# Reading a nanobody interface on a SnoaL-like protein

The landmark of this site is a loop phenylalanine on the target, with several nanobody side chains gathered around its ring. The target is a SnoaL-like domain-containing protein from Actinomycetota. Every structure and outcome here comes from computation, and none has been measured.

Target sequence: MTLSWQDHVAINELLALHGHLCDTGALDRLDEVFTDDIAYDVTDFGFGVLRGLAANRDAALALGEGNPVGHHITNVILTEQAPGRVHARSKGIGITTDGTCGSATYDDTVVHGEKGWRISERIVRARRVPLHG

Starting nanobody (VHH): QVQLVESGGGVVQPGRSLRLSCAASGFIGGLQIEGWYRQAPGKQRELVARILYFLGVINYADSVKGRFTISRDNSKNTMYLQMNSLKPEDTAVYYCAAGPLANEPDEYDHWGQGTQVTVSS

Modelled complex:
């Protein structure tokens, strides 16, 4: 079954909202982006899995002034896996106050619940070698 | 061209605190993972704490959780390690390290020369 254009727009905005909430420090609103049981997997970088809203809020706060100043999502490709379940591949780009940037690939599971679309799993993958999967 | 310089080490009594600093100079663009490592005599170098700056994620060794805090002041390009409730087991040379996002975990392009921390009565 093909995703509606309305679902495409809603999921794209969902992904963008996470970056805006991080930029502004509105981390008490992470339940608008993530499910309560969100698994934010940074194992590929050696940092393990951040489970639940509280852990993700705490992680985002932990650097304080050291946080990226810009959190950007680009290159979004959505693939419906089942009714109410979508795979979203995107790039997360963080920009620091000194103007440097980093990029990672996000592989998200996005699910439709009573309150709309939410990310239930985000796997953050490093890109280490050009022209490599 | 990147130089990492540690400071703040010393000799202290058990239960006391120290704050280590790691000042970075030179071209630091692309250095997105930073960390503190330590090596006691006759032992392998081990992770103490590290930051994935890009995502704001911090990882602590189990042996230091709740006692040590890593932080960064971007205006000074300086990383800190606040070490509270120090124990004799924390005695080691402490190194800061930094590398690009593309490196494998624990593989850093740049290392400081180290600063000695000694915890004894």
């Amino acid at each position: 079954m093909t995703l509606s254009w309305q679902d495409h727009v809603a999921i794209n905005e969902l992904l963008a909202l996470h970056g805006h909430l991080c930029d502004t420090g509105a981390l008490d609103r992470l339940d608008e982006v993530f499910t309560d049981d969100i698994a934010y997997d940074v194992t590929d970088f050696g940092f393990g899995v951040l489970r639940g809203l509280a852990a993700n809020r705490d992680a985002a706060l932990a650097l304080g002034e050291g946080n990226p100043v810009g959190h950007h999502i680009t290159n979004v490709i959505l693939t419906e896996q089942a009714p109410g379940r979508v795979h979203a591949r995107s790039k997360g780009i963080g920009i620091t106050t000194d103007g440097t940037c980093g990029s990672a690939t996000y592989d998200d599971t996005v699910v439709h619940g009573e309150k709309g679309w939410r990310i239930s799993e985000r796997i953050v993958r490093a890109r280490r070698v050009p022209l490599h999967g | 061209q990147v130089q990492l310089v540690e400071s703040g080490g010393g000799v202290v009594q058990p239960g006391r605190s120290l704050r280590l600093s790691c000042a970075a100079s030179g071209f630091i663009g692309g250095l997105q993972i930073e960390g503190w490592y330590r090596q006691a005599p006759g032992k392998q170098r081990e992770l103490v704490a590290r930051i994935l700056y890009f995502l704001g994620v911090i990882n602590y060794a189990d042996s230091v959780k709740g006692r040590f805090t890593i932080s960064r002041d971007n205006s000074k390009n300086t990383m800190y390690l606040q070490m509270n409730s120090l124990k004799p087991e924390d005695t080691a040379v402490y190194y800061c390290a930094a590398g690009p996002l593309a490196n494998e975990p624990d593989e850093y392009d740049h290392w400081g020369q180290g600063t000695q921390v000694t915890v004894s009565s």

Numbering is sequential along each chain, which makes the landmark Phe47. The binder's CDR2 covers it and reaches the target's strands and a helix, while CDR3 meets target Phe45 and Arg128. Each candidate makes one change to the best binder so far, the incumbent, and only improvements are carried forward.

## CDR3 and the CDR1 edge

A102Q replaces a CDR3 alanine whose backbone hydrogen-bonds to target Arg128. The computed verdict is strongly beneficial, and this candidate becomes the incumbent. Gln102 keeps the bond and also rests against the arginine. The longer side chain probably supplies surface that alanine lacks, outweighing binder Phe54's lost contacts with target Gly92 and Ile93.

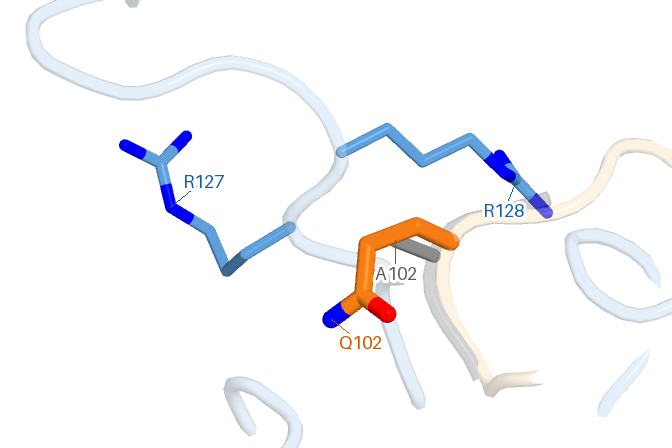
A102Q beside target Arg127 and Arg128, with the old side chain gray, the new one orange and target residues blue. Dashes in these pictures mark polar contacts in a single prediction; a bond that most other predictions lack is treated as absent in the text.

G30N adds a side chain to a CDR1 glycine that only grazes target Thr100. In the prediction, this renders the binder neither more nor less potent, so the incumbent stays. Asn30 finds no lasting partner on the target, which suggests that its amide adds little at this edge.

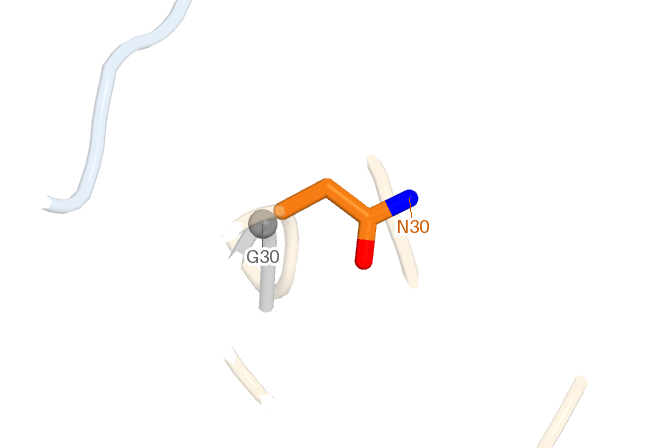
G30N, with no target residue near enough to draw.

P105L replaces the CDR3 proline lying against target Phe45 and Gly46. Where this change is made, predicted affinity slips. Leu105 retains Gly46 but loses Phe45, and binder Glu104 loses its salt bridge to target Arg128. Proline restricts the backbone, so it may hold the loop in a shape that serves its neighbor too.

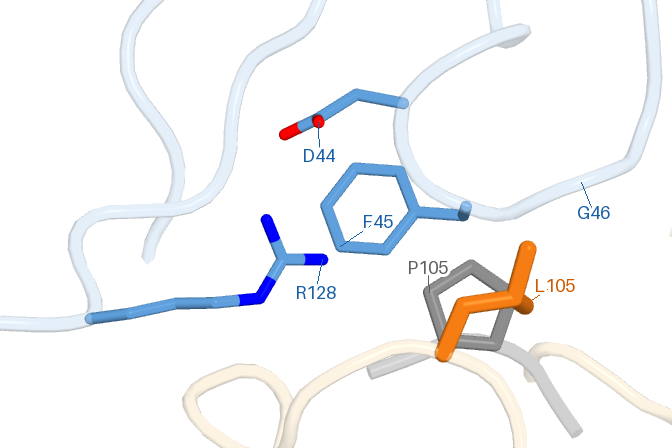
P105L with target Asp44, Phe45, Gly46 and Arg128.

## The strand surface and the Arg128 loop

L55W enlarges a CDR2 leucine that contacts target Tyr106 and Val124. Modelled binding is down against the incumbent. Trp55 keeps both partners, adds target Tyr40 and Ala104, and hydrogen-bonds to Tyr106, while binder Phe54 loses Ala104. The indole may crowd its neighbor, although the contacts alone do not explain the drop.

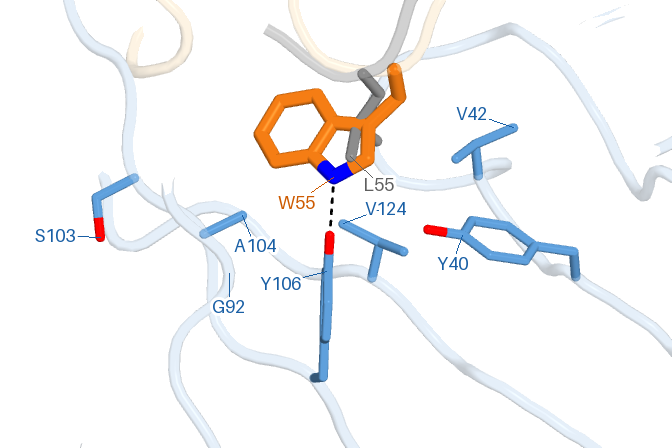
L55W among target Tyr40, Ala104, Tyr106 and Val124.

F54N puts a small amide in place of the CDR2 ring lying across target Gly94, Gly102, Ser103 and Ala104. It is predicted to be very unfavorable for binding. The complex cannot be modelled reliably, so there are no new contacts to interpret. Glycines leave strand backbone exposed, and a broad ring plausibly covers that surface much better than asparagine can.

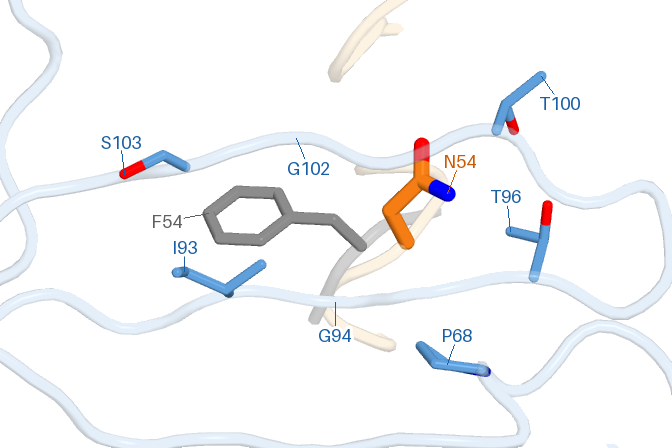
F54N with target Gly94, Thr96, Gly102 and Ser103.

N103Y changes a CDR3 asparagine that hydrogen-bonds through its backbone to target Arg128. Against the target, it makes for a worse predicted binder. Tyr103 merely brushes the arginine, and binder Gln102 stops packing against it. Even a backbone bond can depend on the side chain, perhaps because asparagine permits a turn that tyrosine disfavors.

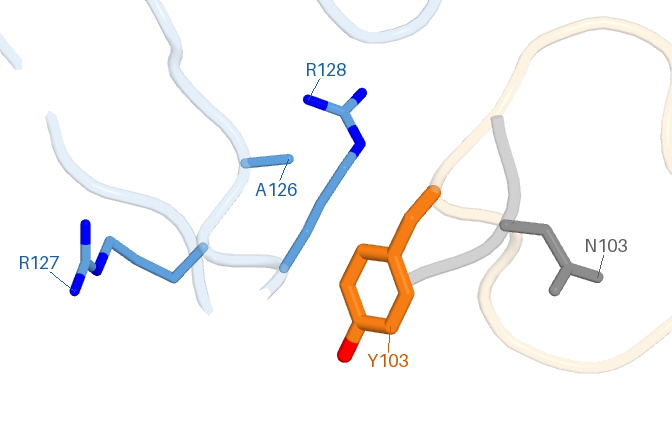
N103Y beside target Ala126, Arg127 and Arg128.

F54V trades the ring over target Gly94, Gly102, Ser103 and Ala104 for a short, branched side chain. The computed verdict is detrimental. Val54 contacts target Thr96, Thr100 and Gly102, and binder Leu55 loses target Tyr106 and Val124. The penalty is milder than with asparagine, suggesting that hydrophobicity helps here but cannot replace the ring's reach and flatness.

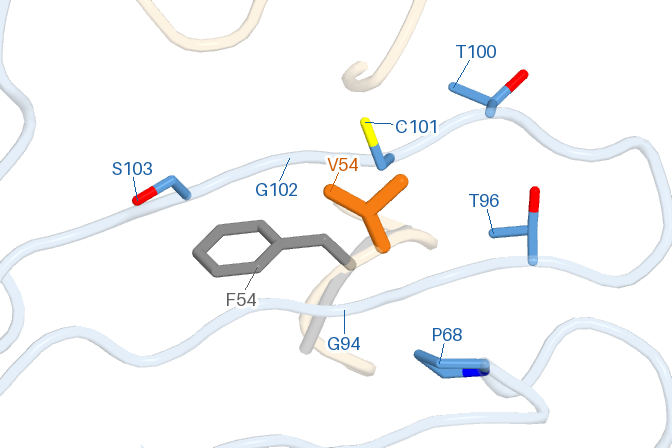
F54V with target Gly94, Thr96, Thr100 and Gly102.

## The Phe47 loop and the Asp98 region

L52M alters a CDR2 leucine nestled against target Phe45 and Phe47. It leaves predicted potency about the same and is not kept. Met52 holds both rings and also reaches target Val42. A flexible hydrophobic side chain of similar size apparently does the same job, with no clear return on the added contact.

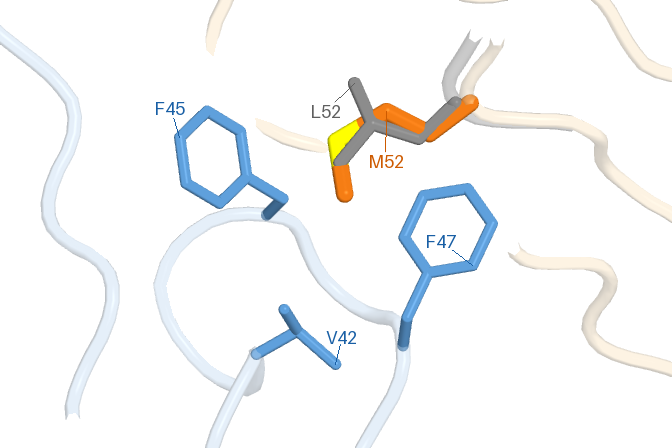
L52M against target Val42, Phe45 and Phe47.

Y53R replaces a CDR2 tyrosine that, in the incumbent, only skims target Leu63, Gly66 and Pro68. With this change, predicted affinity climbs, and Y53R joins A102Q in the incumbent. Arg53 forms a salt bridge with target Asp98, the likely source of the gain.

The surroundings shift as well. Binder Gln32 gains a hydrogen bond to the backbone of target Cys101, and binder Phe54 meets target Phe45. Meanwhile, binder Leu55 leaves target Tyr106 and Val124, and binder Gln102 loses its backbone bond to target Arg128.

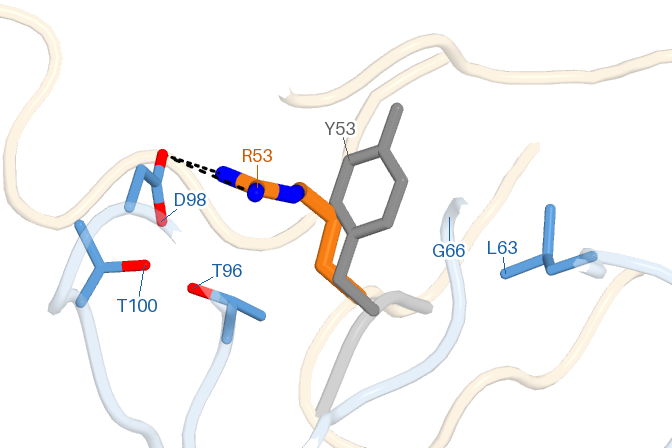
Y53R with target Leu63, Gly66, Thr96, Asp98 and Thr100.

L52Y puts an aromatic ring where the binder's leucine meets target Phe45 and Phe47. Computed binding is sharply down against the incumbent, and no trustworthy bound arrangement emerges. Since methionine is tolerated, the trouble may be tyrosine's rigid bulk or its hydroxyl in a nonpolar space.

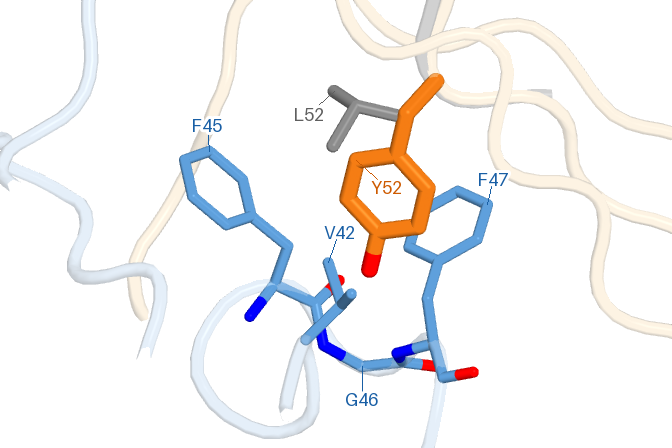
L52Y laid onto the incumbent's pose, with target Val42, Phe45, Gly46 and Phe47.

R53A trims away the binder arginine paired with target Asp98. The change is predicted to be highly unfavorable. Ala53 has only glancing contact with target Leu63, Gly66 and Pro68, much as tyrosine did, and binder Ile33 and Phe54 lose target Phe47 and Phe45, respectively. Both tyrosine and alanine trail arginine, which supports a role for the long, positively charged side chain.

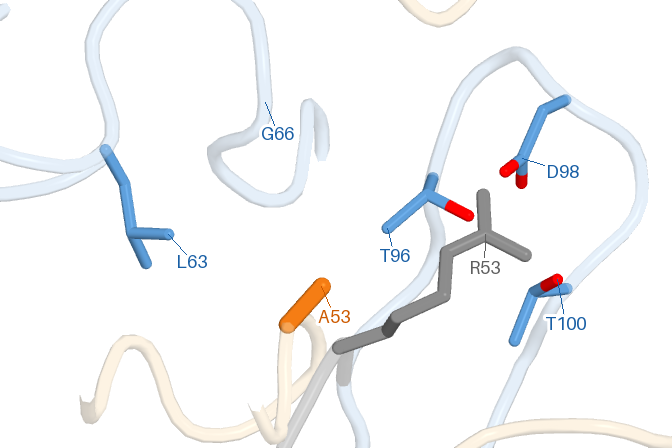
R53A near target Leu63, Gly66 and Asp98.

Q32W replaces the CDR1 glutamine that hydrogen-bonds to target Thr100 and the backbone of Cys101. In the model, it makes for a worse binder. Trp32 spreads over target Gly94 to Thr96 and Thr100 to Gly102, but makes neither bond. Wider coverage apparently fails to repay the loss of well-placed polar interactions.

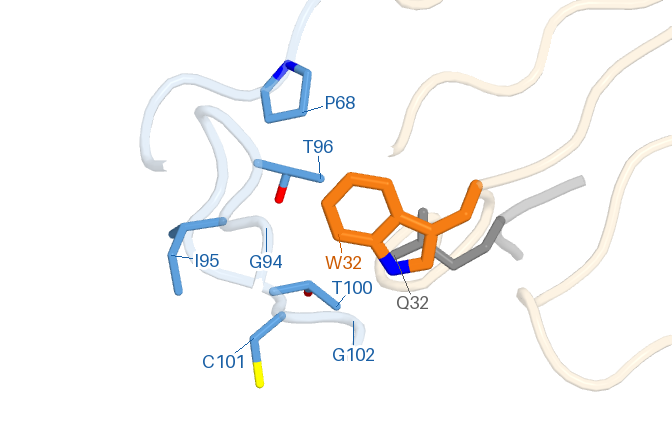
Q32W with target Gly94, Ile95, Thr96, Thr100, Cys101 and Gly102.

## Beside the helix and across to Cys101

G56E introduces an acid at a CDR2 glycine that lightly touches target Ala59, Leu63, Asn67 and Pro68. The predicted verdict is strongly detrimental. Glu56 presses against target Ala60, Asn67 and His71 and hydrogen-bonds to the histidine. Fitting a charged side chain into this space probably costs more than the bond returns.

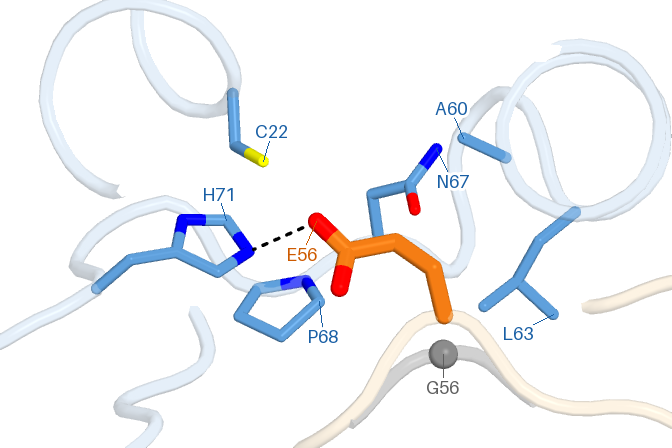
G56E among target Ala60, Leu63, Asn67, Pro68 and His71.

G56K places the opposite charge at the same glycine, close to target Leu63 and Pro68. It renders the binder far less potent in the prediction. Lys56 contacts target Ala60, Leu63, Asn67 and Pro68, while binder Asn103 loses its backbone bond to target Arg128. With both charges faring badly, limited room, charge burial or a need for glycine's backbone freedom are all plausible causes.

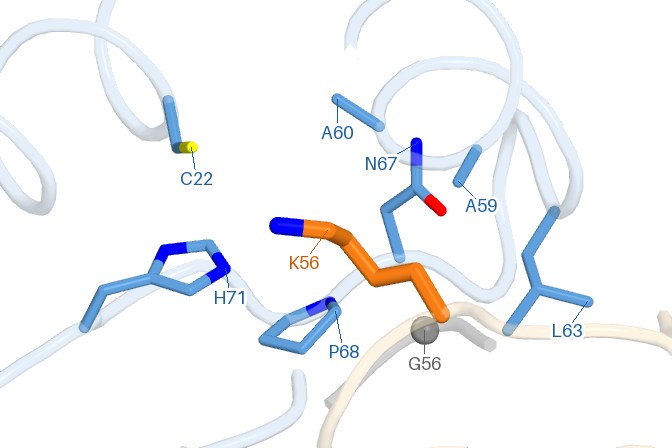
G56K among target Ala59, Ala60, Leu63, Asn67 and Pro68.

Q32E swaps the binder amide bonded to target Thr100 and Cys101 for a carboxylate of similar shape. Here, expected affinity slips. Glu32 has no stable target contact, and CDR3 loses contacts with target Arg128 and Phe45. Charged glutamate cannot donate a side-chain hydrogen bond, so this result and the tryptophan one together suggest that the position needs a donor with glutamine's geometry.

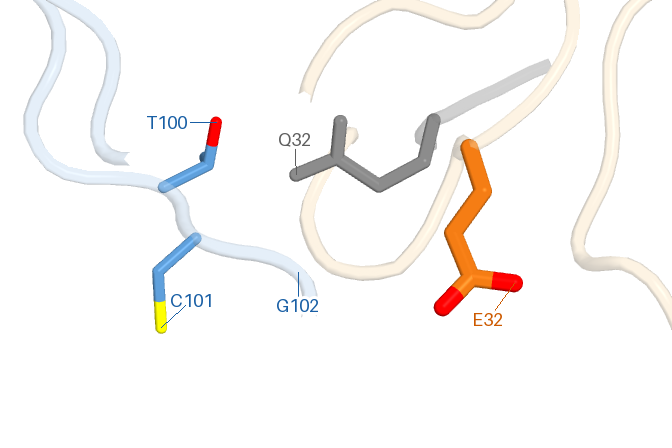
Q32E beside target Thr100, Cys101 and Gly102.

## The nonpolar patch from Val42 to Leu63

L52D puts a short acid in place of the binder leucine on target Phe45 and Phe47. Predicted binding falls far below the incumbent's. Asp52 retains only Phe47, and the losses elsewhere include binder Gln32's bond to target Cys101. Stripping water from a carboxylate beside aromatic rings is likely costly. Of the residues tried here, only the medium-sized hydrophobic ones seem to fit.

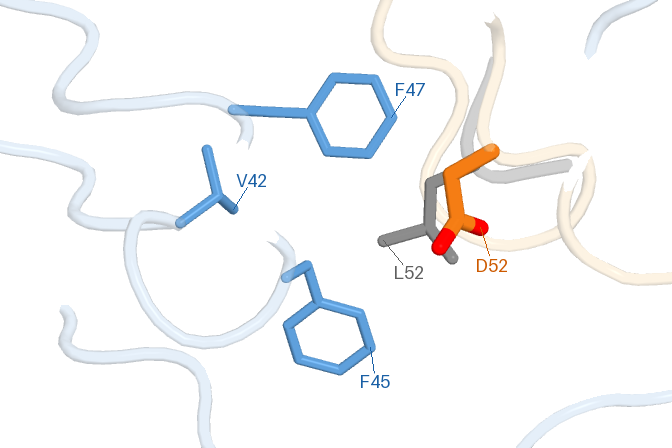
L52D against target Val42, Phe45 and Phe47.

V57L lengthens a CDR2 valine that sits against target Phe47. It is computed to be favorable for binding and enters the incumbent. Leu57 keeps Phe47 and extends to target Val42, with no contacts lost elsewhere. The extra carbon probably fills spare nonpolar space without disturbing its neighbors.

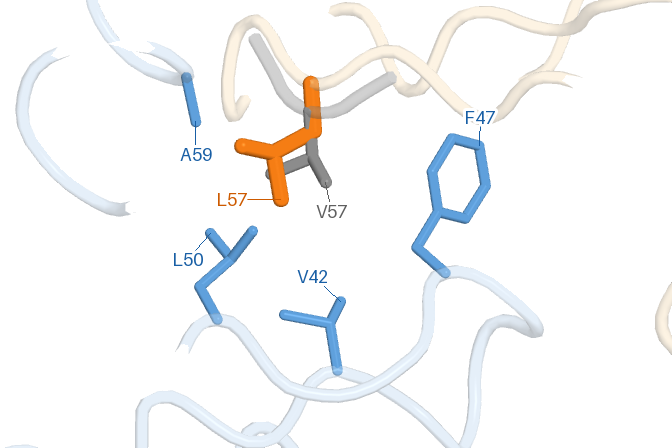
V57L with target Val42, Phe47, Leu50 and Ala59.

I51F exchanges the CDR2 isoleucine touching target Leu63 for an aromatic residue. Against the target, it makes for a much worse predicted binder. Phe51 still touches Leu63 and the other contacts are unchanged, so they do not explain the result. The ring might strain the binder's own packing, but that is conjecture.

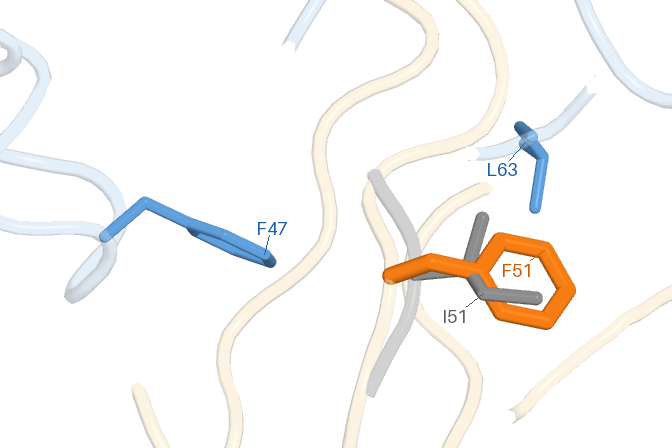
I51F beside target Phe47 and Leu63.

## The interface as a whole

The best design is A102Q+Y53R+V57L. It ranks far above the start in predicted binding, and its interface is modelled with confidence.

Final sequence: QVQLVESGGGVVQPGRSLRLSCAASGFIGGLQIEGWYRQAPGKQRELVARILRFLGLINYADSVKGRFTISRDNSKNTMYLQMNSLKPEDTAVYYCAAGPLQNEPDEYDHWGQGTQVTVSS

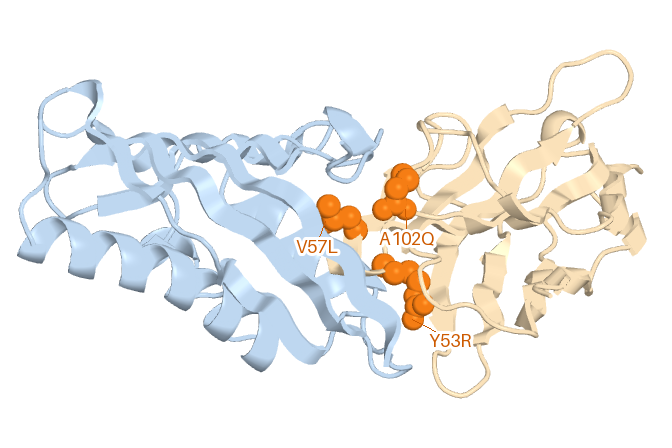
The whole final complex, with the target pale blue, the binder pale orange and side chains that differ from the start as orange spheres.

The predictions favor a closely fitted hydrophobic CDR2. That means binder Phe54 over the target's glycine-rich strands, leucine or methionine at binder position 52 against target Phe45 and Phe47, and binder Leu57 spanning target Val42 and Phe47. Beside target Leu63, they favor keeping the binder's Ile51 and Gly56.

Around that core, they favor specific polar partners: binder Arg53 for target Asp98, and binder Gln32 for target Thr100 and Cys101. In CDR3, Gln102 and Asn103 hold target Arg128 through their backbones, with the glutamine adding packing, while Pro105 rests on target Phe45 and Gly46.

They disfavor aromatic bulk at binder positions 32, 51, 52, 55 and 103, acids at 32 and 52, and either charge at 56. Shrinking Phe54 or Arg53, or exchanging Pro105 for leucine, also lowers predicted binding. Several of the poorer candidates touch more of the target than the incumbent does, so judge an added contact by whether its chemistry fits and by what it displaces.